User: How can an antibody grip a surface that mixes acidic, basic and aromatic side chains? The target is a bacterial DUF4258 domain-containing protein.

Target: MLKIAWIHSCVRKSKYYFSKHADQERQNDELIFEEVEEALLSARIIEHYKDTGRGESCLTVGFTNSGKPIHMVCGKRGSWLAVVTVYIPRPPKFKTIYERGKK

Starting Fv: VH: EVQLVQSGAEVKKPGESLKISCKGSGYTFSHSSIAWVRQMPGKGLEWMGMIRISTSLIRYSPSFQGQVTISADKSITTAYLQWSSLKASDTAMYYCARLNPNVEDMLDYWGQGTLVTVSS VL: DIVMTQTPLSSPVTLGQPASISCRSSQSVEIDPGNIFLSWLQQRPGQPPRLLIYKASNRASGVPDRFSGSGAGTDFTLKISRVEAEDVGVYYCMQTLAGLFTFGGGTKVEIK

Co-folded model of the target and the binder:
């Protein structure tokens, strides 16, 4: 199970990368790399996802220095932290930044 | 327009200190990183390190760790490279470059360079 | 540290002819298939470096389409399909993995 301390360590060591999908989603939400890194450094894990063939992953929430909440799906790929998805949490999918909404 | 303007050429003696600057304009300075690159006379490019402005994280190349200090002052949108005691082998052109805030690992704008000459 | 090896050291080319520059990394700079941390820079005489290609094959803004990048894993190529006088200079590959960048030794392109 992924630990937030390991995620923060990877970010501080620059042992992480964005997937192509995450990079596109980040750009679609007009988030710059520095904002996502700020959010990763302050992040906490709010959901864990088991390995379905690409390794285990987790949903994190963090904040930019300006206070913007960002969701980031983080996975382990070998010794690397992969940022698999990045988005700004919004209703109705998320009732709060910490809770999923009903479908 | 994005610009990085570096301080002027320096002629120094061994043992002297030096701090050179790279001033960014035309963009939000805290949204990027600034890298420093050395080019010795007639030689190729060497990455020295970089500072992530918003998080204050600094990465040094192993070859330059402990040899130079990288810093920034957000209030005047300026990054710095400094030596406490110059050596003749520090004679080189020094470039700053910014990391694009939107495209991963893209050094999109470069300063004009600062020539540092260290001789007796 | 990831070592970047460029060949050739010098590439004299007749105007209008193609040029090809190779870059090899000591370990993979491709984390996932197609996710490649390799860039190419151009330095014209007396000028600072300029970005040409990022992520192995994407041209930076304003870069002519005669420049193309390709490769995977540890082996990469920059091609100039038809060399023009303005293409004279030194070309560097650069790996950008893990935020600790390293450059190849450079390849000088010149008109013969």
């Amino acid at each position: 199970m992924l630990k937030i301390a390991w995620i923060h360590s990877c970010v501080r060591k620059s042992k992480y990368y964005f997937s192509k999908h995450a990079d596109q989603e980040r750009q679609n939400d007009e988030l710059i790399f520095e904002e996502v890194e700020e959010a990763l450094l302050s992040a906490r894990i709010i959901e864990h996802y088991k390995d379905t063939g690409r390794g285990e992953s987790c949903l994190t929430v963090g904040f930019t220095n300006s206070g913007k909440p960002i969701h980031m799906v983080c996975g382990k790929r070998g010794s690397w932290l992969a940022v698999v998805t990045v988005y700004i949490p919004r209703p109705p999918k998320f009732k709060t930044i910490y809770e999923r909404g009903k479908k | 327009e994005v610009q990085l303007v570096q301080s002027g050429a320096e002629v120094k003696k061994p043992g002297e200190s030096l701090k050179i600057s790279c001033k960014g304009s035309g963009y939000t300075f805290s949204h990027s990183s600034i890298a420093w690159v050395r080019q010795m006379p007639g030689k190729g490019l060497e990455w020295m390190g970089m500072i992530r402005i918003s998080t204050s994280l600094i990465r040094y190349s192993p070859s330059f760790q402990g040899q130079v200090t990288i810093s920034a002052d957000k209030s005047i949108t300026t990054a710095y490279l400094q030596w406490s005691s110059l050596k003749a082998s520090d004679t080189a052109m020094y470039y700053c470059a910014r990391l694009n805030p939107n495209v991963e690992d893209m050094l999109d704008y470069w300063g004009q360079g600062t020539l540092v000459t260290v001789s007796s | 540290d990831i070592v970047m090896t460029q060949t050739p050291l010098s590439s004299p080319v007749t105007l209008g002819q193609p040029a090809s520059i190779s870059c090899r990394s000591s370990q993979s700079v491709e984390i996932d298939p197609g996710n490649i941390f390799l860039s190419w820079l151009q330095q014209r005489p007396g000028q600072p470096p300029r970005l040409l290609i990022y992520k192995a094959s994407n041209r930076a803004s304003g870069v002519p389409d005669r420049f193309s990048g390709s490769g995977a894993g540890t082996d990469f190529t920059l091609k100039i399909s038809r060399v023009e006088a303005e293409d004279v200079g030194v070309y560097y590959c650069m790996q950008t993995l893990a935020g600790l960048f390293t450059f190849g030794g450079g390849t000088k392109v010149e008109i013969k």

Reply: It must pair charges and cover nonpolar patches without burying unpartnered polar groups. All structures here are computed, and each edit's effect is inferred from the modelled interface rather than measured. Binder residues carry HC or LC for heavy or light chain, numbered sequentially along each; unprefixed residues are the target's. The parent sequence is the best so far.

User: What does HC R59->L/LC A98->Y do?

Reply: HC R59 hydrogen-bonds to S14 and the V11 backbone, while LC A98 rests against W80. The pair is predicted to weaken binding greatly. No reliable pose emerges, though lost hydrogen bonds or crowding by tyrosine could be responsible.

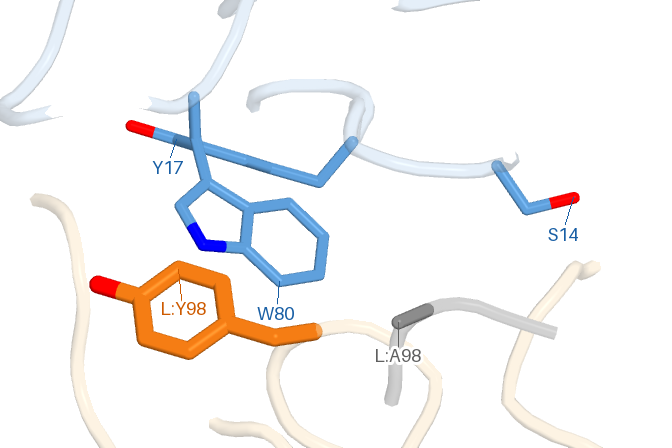
LC A98->Y near S14, Y17 and W80, with the old side chain gray, the new one orange and target residues blue. Only one of the repeated predictions is pictured each time, with dashes for its possible hydrogen bonds; the description keeps to bonds found in a majority of the models.

User: And HC S30->K/S54->H/N102->Y?

Reply: HC S30 grazes E34, HC S54 hydrogen-bonds to E34 and E38, and the HC N102 backbone bonds to R26. Predicted affinity decreases. The larger side chains may fit poorly, but the pose is too uncertain to tell.

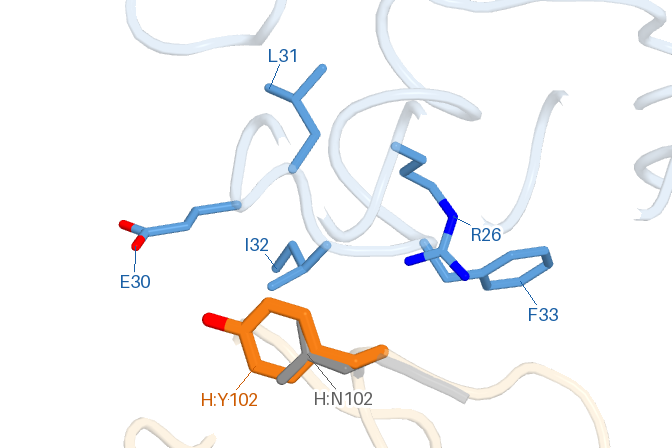
HC N102->Y beside R26, I32 and F33.

User: What about HC R52->E/P101->S?

Reply: HC R52 forms a salt bridge with E37, and HC P101 lies against I32 while pairing backbones with F33. This candidate is predicted to impair binding severely. It cannot be placed confidently, but repulsion from E37 is a plausible cause.

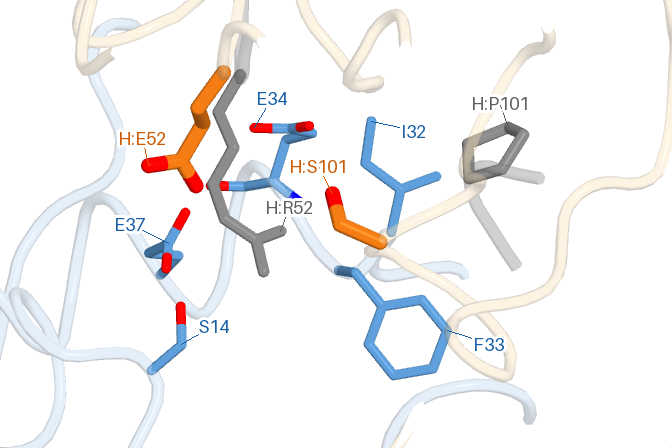
HC R52->E/P101->S laid onto the parent's pose, near I32, F33 and E37.

User: How does HC L57->I/E104->K fare?

Reply: HC L57 touches R12, and HC E104 sits against F18 and F33, near the similarly charged D23. Predicted affinity increases sharply, making this the parent sequence. HC I57 adds L41 contact, while HC K104 meets Y16 and F33 and hydrogen-bonds to the Y16 backbone. Trading repulsion for a hydrogen bond probably helps, though neither edit is isolated.

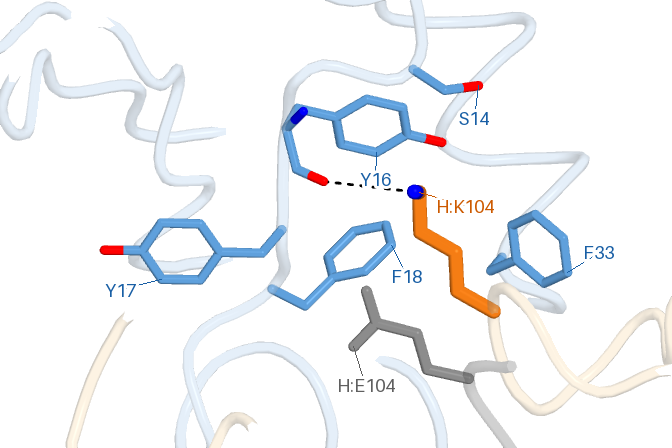
HC E104->K among Y16, F18 and F33.

User: What follows from HC S33->A/HC R59->W/LC A98->E?

Reply: HC S33 hydrogen-bonds to E34 and HC R59 now to the K13 backbone, while LC A98 touches W80. The edits are predicted to weaken binding. The tryptophan bonds to the R12 backbone and the glutamate pairs with K15, but the alanine loses E34, which may outweigh those contacts.

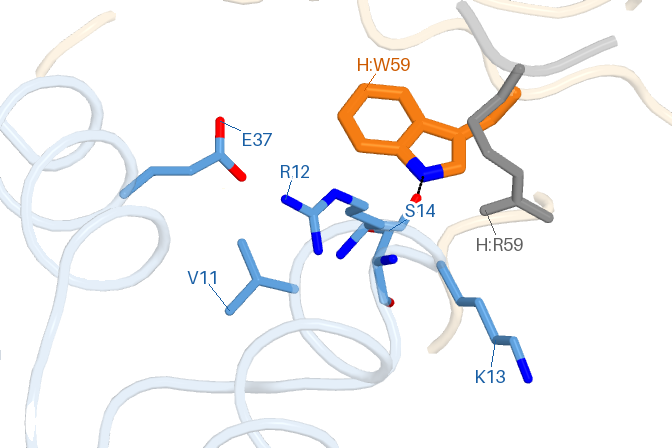
HC R59->W beside R12, K13 and S14.

User: And HC K104->R/LC A98->E?

Reply: HC K104 bonds to the Y16 backbone, and LC A98 contacts W80. This pair is predicted to improve binding and is carried forward. Arginine reaches the backbones of both S14 and Y16, as suits its branched set of donors, and glutamate forms a salt bridge with K15. Either could contribute.

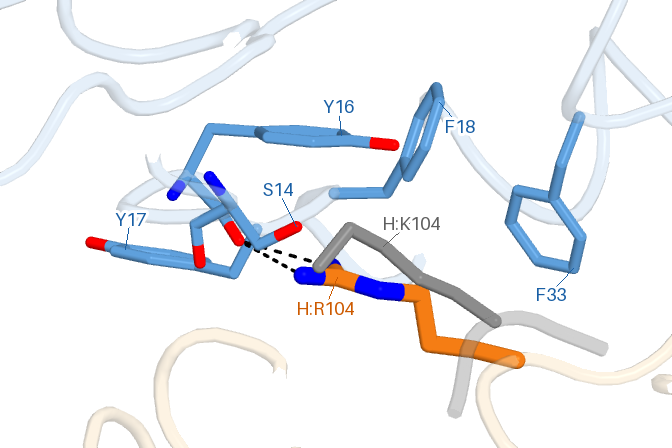
HC K104->R with S14, Y16 and F33.

User: What happens with HC N102->G/R104->Y?

Reply: HC N102 bonds through its backbone to R26, while HC R104 engages S14, Y16 and F33. Predicted affinity decreases steeply. Glycine only brushes F33, tyrosine finds no stable contact, and LC N35 loses its bond to the F18 backbone. A looser loop lacking arginine's donors could explain this.

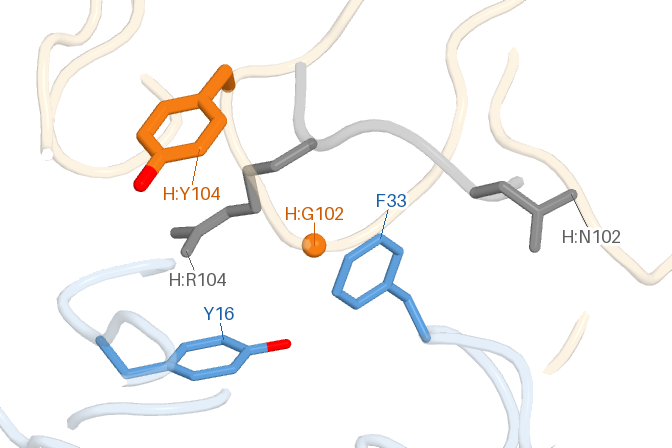
HC N102->G/R104->Y near Y16 and F33, with the parent laid onto the new pose.

User: And HC N102->I/R104->H, at the same positions?

Reply: The same bonds to R26, S14 and Y16 are involved, and the candidate is predicted to weaken binding greatly. Isoleucine keeps the R26 bond and adds Q27 and I32. Histidine lies against F18 and F33 without arginine's hydrogen bonds, making it the likelier cause.

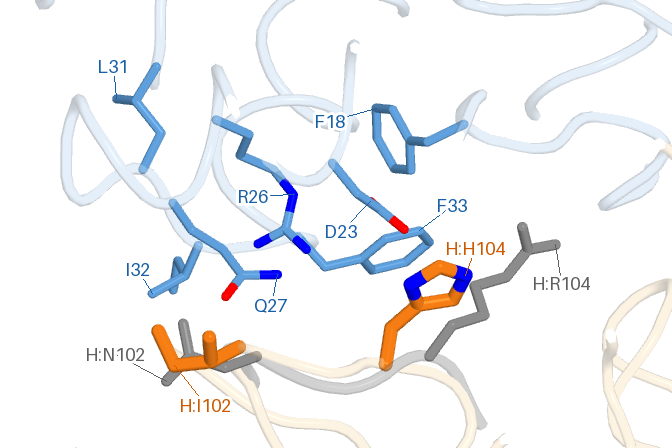
HC N102->I/R104->H among F18, R26, Q27, I32 and F33.

User: What does HC R104->I/LC F37->L do?

Reply: HC R104 bonds to S14 and Y16, whereas LC F37 only skims Y16 and Y17. The combination is predicted to impair binding. Isoleucine retains just F33, and leucine has no lasting partner. Nonpolar contact apparently cannot replace the hydrogen bonds.

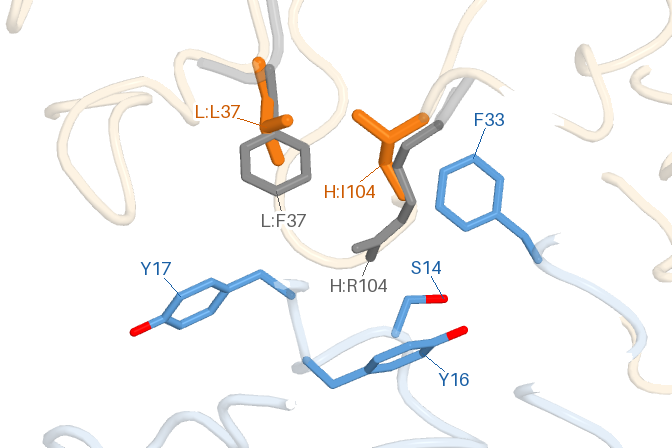
HC R104->I/LC F37->L near Y16, Y17 and F33.

User: How about HC I57->Y/N100->F/N102->I?

Reply: HC I57 rests on R12, HC N100 grazes F33, and HC N102 bonds to R26. Predicted affinity decreases substantially. The new residues meet K13, F33 and Y16 respectively, and the antibody shifts, losing the packing of HC H31 against I32 and HC R52 against E37. The added bulk may not fit the original arrangement.

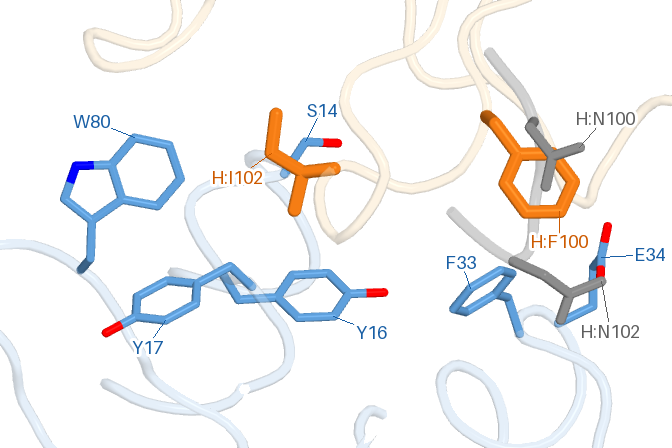
HC N100->F/N102->I near Y16 and F33, with the parent laid onto the new pose.

User: And HC R104->F/LC E98->Q?

Reply: HC R104 bonds to the target backbone, and LC E98 pairs with K15 beside W80. These edits are predicted to impair binding heavily. Phenylalanine nestles among Y16, F18 and F33, while glutamine keeps only W80. Aromatic packing seemingly fails to repay the lost polar interactions.

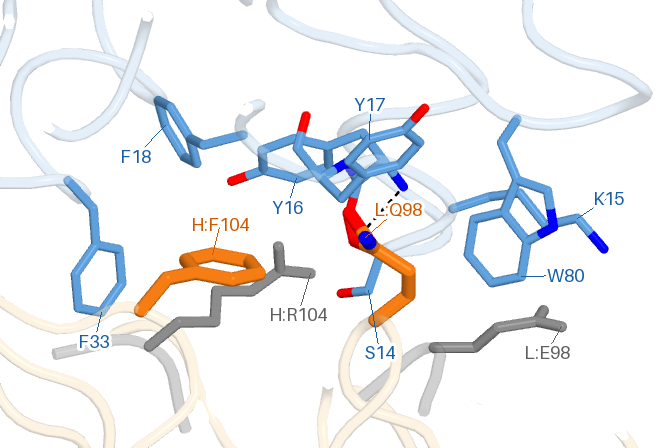
HC R104->F/LC E98->Q with K15, Y16, F18, F33 and W80.

User: What comes of HC R104->K/LC E98->G?

Reply: The arginine bonds to S14 and Y16, and the glutamate to K15. Predicted affinity decreases sharply. Lysine keeps the Y16 bond but not the S14 one, and glycine scarcely reaches the target. The earlier lysine parent, with LC A98, trails by less, suggesting that glycine carries its own cost.

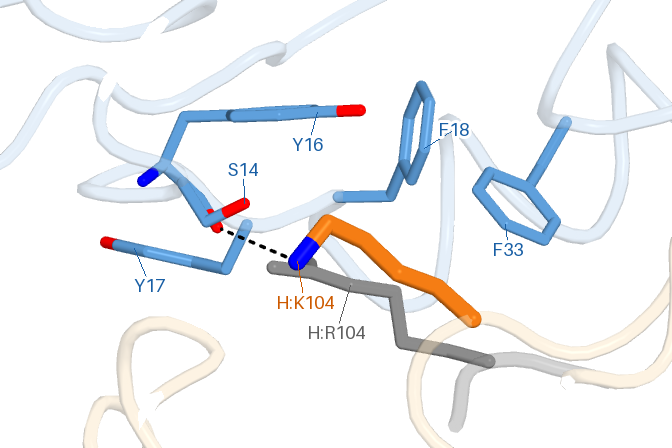
HC R104->K beside S14, Y16, F18 and F33.

User: What about HC S54->Q/LC G34->Y/LC E98->A?

Reply: HC S54 hydrogen-bonds to E34, E38 and N65, LC G34 has no consistent contact, and LC E98 pairs with K15. The candidate is predicted to strengthen binding and becomes the parent sequence. LC Y34 lies along S19, K20 and D23, hydrogen-bonding to D23. Both other edits shed contacts, so this patch is a plausible, though unisolated, source of the gain.

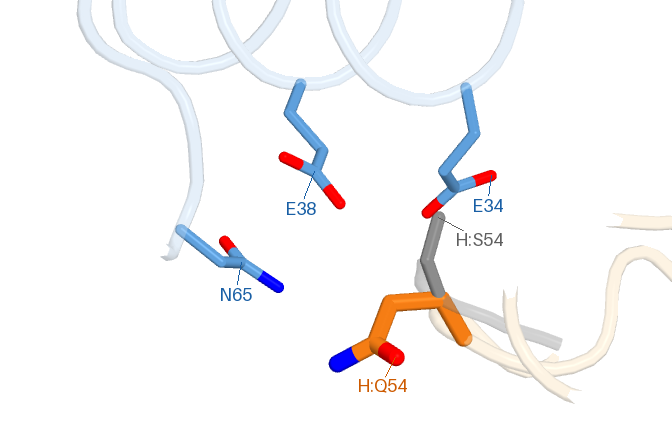
HC S54->Q near E34, E38 and N65.

User: How does HC S30->Y/LC I31->M/LC A98->S fare?

Reply: HC S30 brushes E34, LC I31 sits against Y17 and W80, and LC A98 skims K13 through K15 and W80. The trio is predicted to weaken binding. Tyrosine and methionine keep the old contacts, and serine settles against W80. HC R52 loses a bond to the R12 backbone, but the contacts offer no clear explanation.

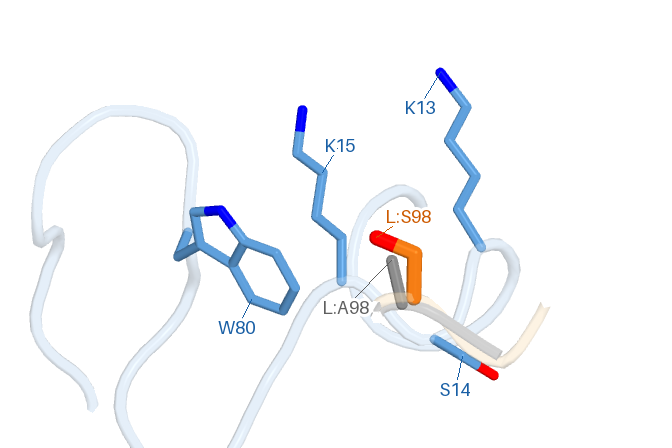
LC A98->S beside K13, S14, K15 and W80.

User: And HC Q54->L/LC I31->R?

Reply: HC Q54 lightly touches E34, E38 and N65, while LC I31 contacts Y17 and W80. Predicted affinity is essentially unchanged, so the parent sequence stays. Leucine lies against E34, E35 and E38, and arginine keeps both aromatic partners, perhaps through its aliphatic stem.

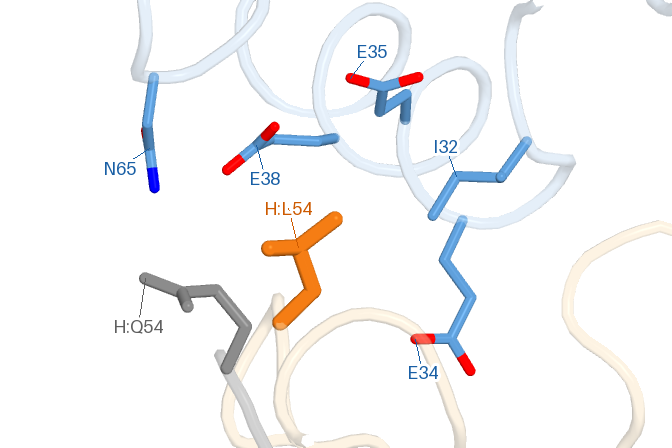
HC Q54->L near E34, E35 and E38.

User: What does HC Q54->S/T55->I do?

Reply: HC Q54 has only those light contacts, and HC T55 grazes E34 and L41. Predicted binding holds about level, and neither edit is kept. Serine restores bonds to E34, E38 and N65, and isoleucine covers E37, E38 and L41. The cost of stripping water from the glutamates may offset these contacts.

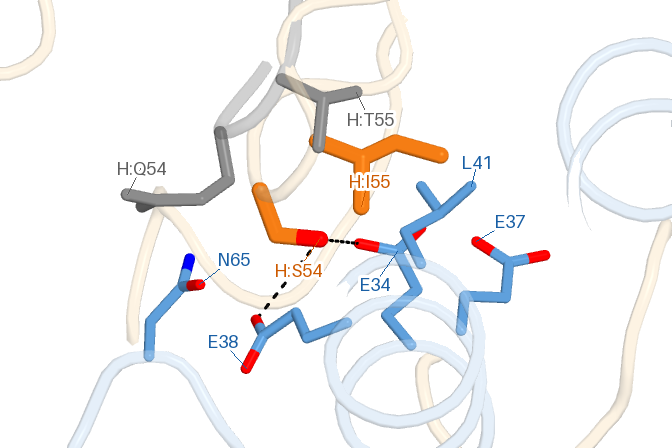
HC Q54->S/T55->I with E34, E37, E38, L41 and N65.

User: Which candidate ranks highest, and what does this target want?

Reply: The best carries HC S54->Q/HC L57->I/HC E104->R/LC G34->Y relative to the start. Together these are predicted to improve binding greatly, with a confidently modelled interface.

Final Fv: VH: EVQLVQSGAEVKKPGESLKISCKGSGYTFSHSSIAWVRQMPGKGLEWMGMIRIQTSIIRYSPSFQGQVTISADKSITTAYLQWSSLKASDTAMYYCARLNPNVRDMLDYWGQGTLVTVSS VL: DIVMTQTPLSSPVTLGQPASISCRSSQSVEIDPYNIFLSWLQQRPGQPPRLLIYKASNRASGVPDRFSGSGAGTDFTLKISRVEAEDVGVYYCMQTLAGLFTFGGGTKVEIK

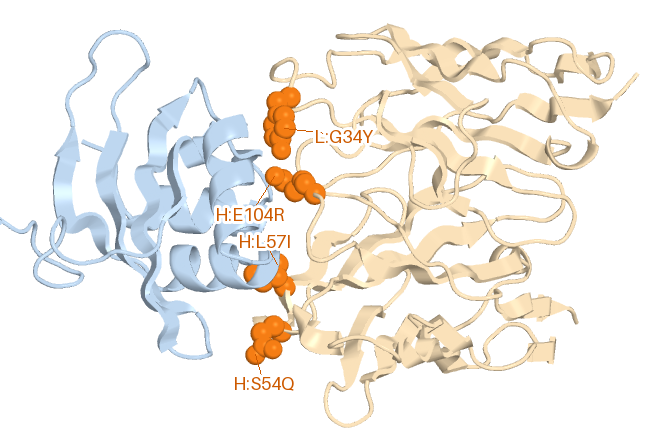
The final complex, with the target pale blue, the binder pale orange and side chains differing from the start as orange spheres.

The predictions favor a long, positively charged hydrogen-bond donor at HC 104, especially arginine, which reaches the S14 and Y16 backbones while lying against F33. They also favor designs with tyrosine at LC 34 beside D23, arginine at HC 52 facing E37, and arginine at HC 59 along the target backbone. Nonpolar contacts complete the interface: HC P101 on I32, LC I31 on Y17 and W80, and LC L97 on W80. HC 54 appears tolerant, and LC 98 accommodates alanine or glutamate.

The predictions disfavor acidic, aromatic or purely nonpolar residues at HC 104, charge reversal at HC 52, glycine at LC 98, and combined bulk at HC 57, 100 and 102. Because every candidate combines edits, these single-position preferences remain inferences.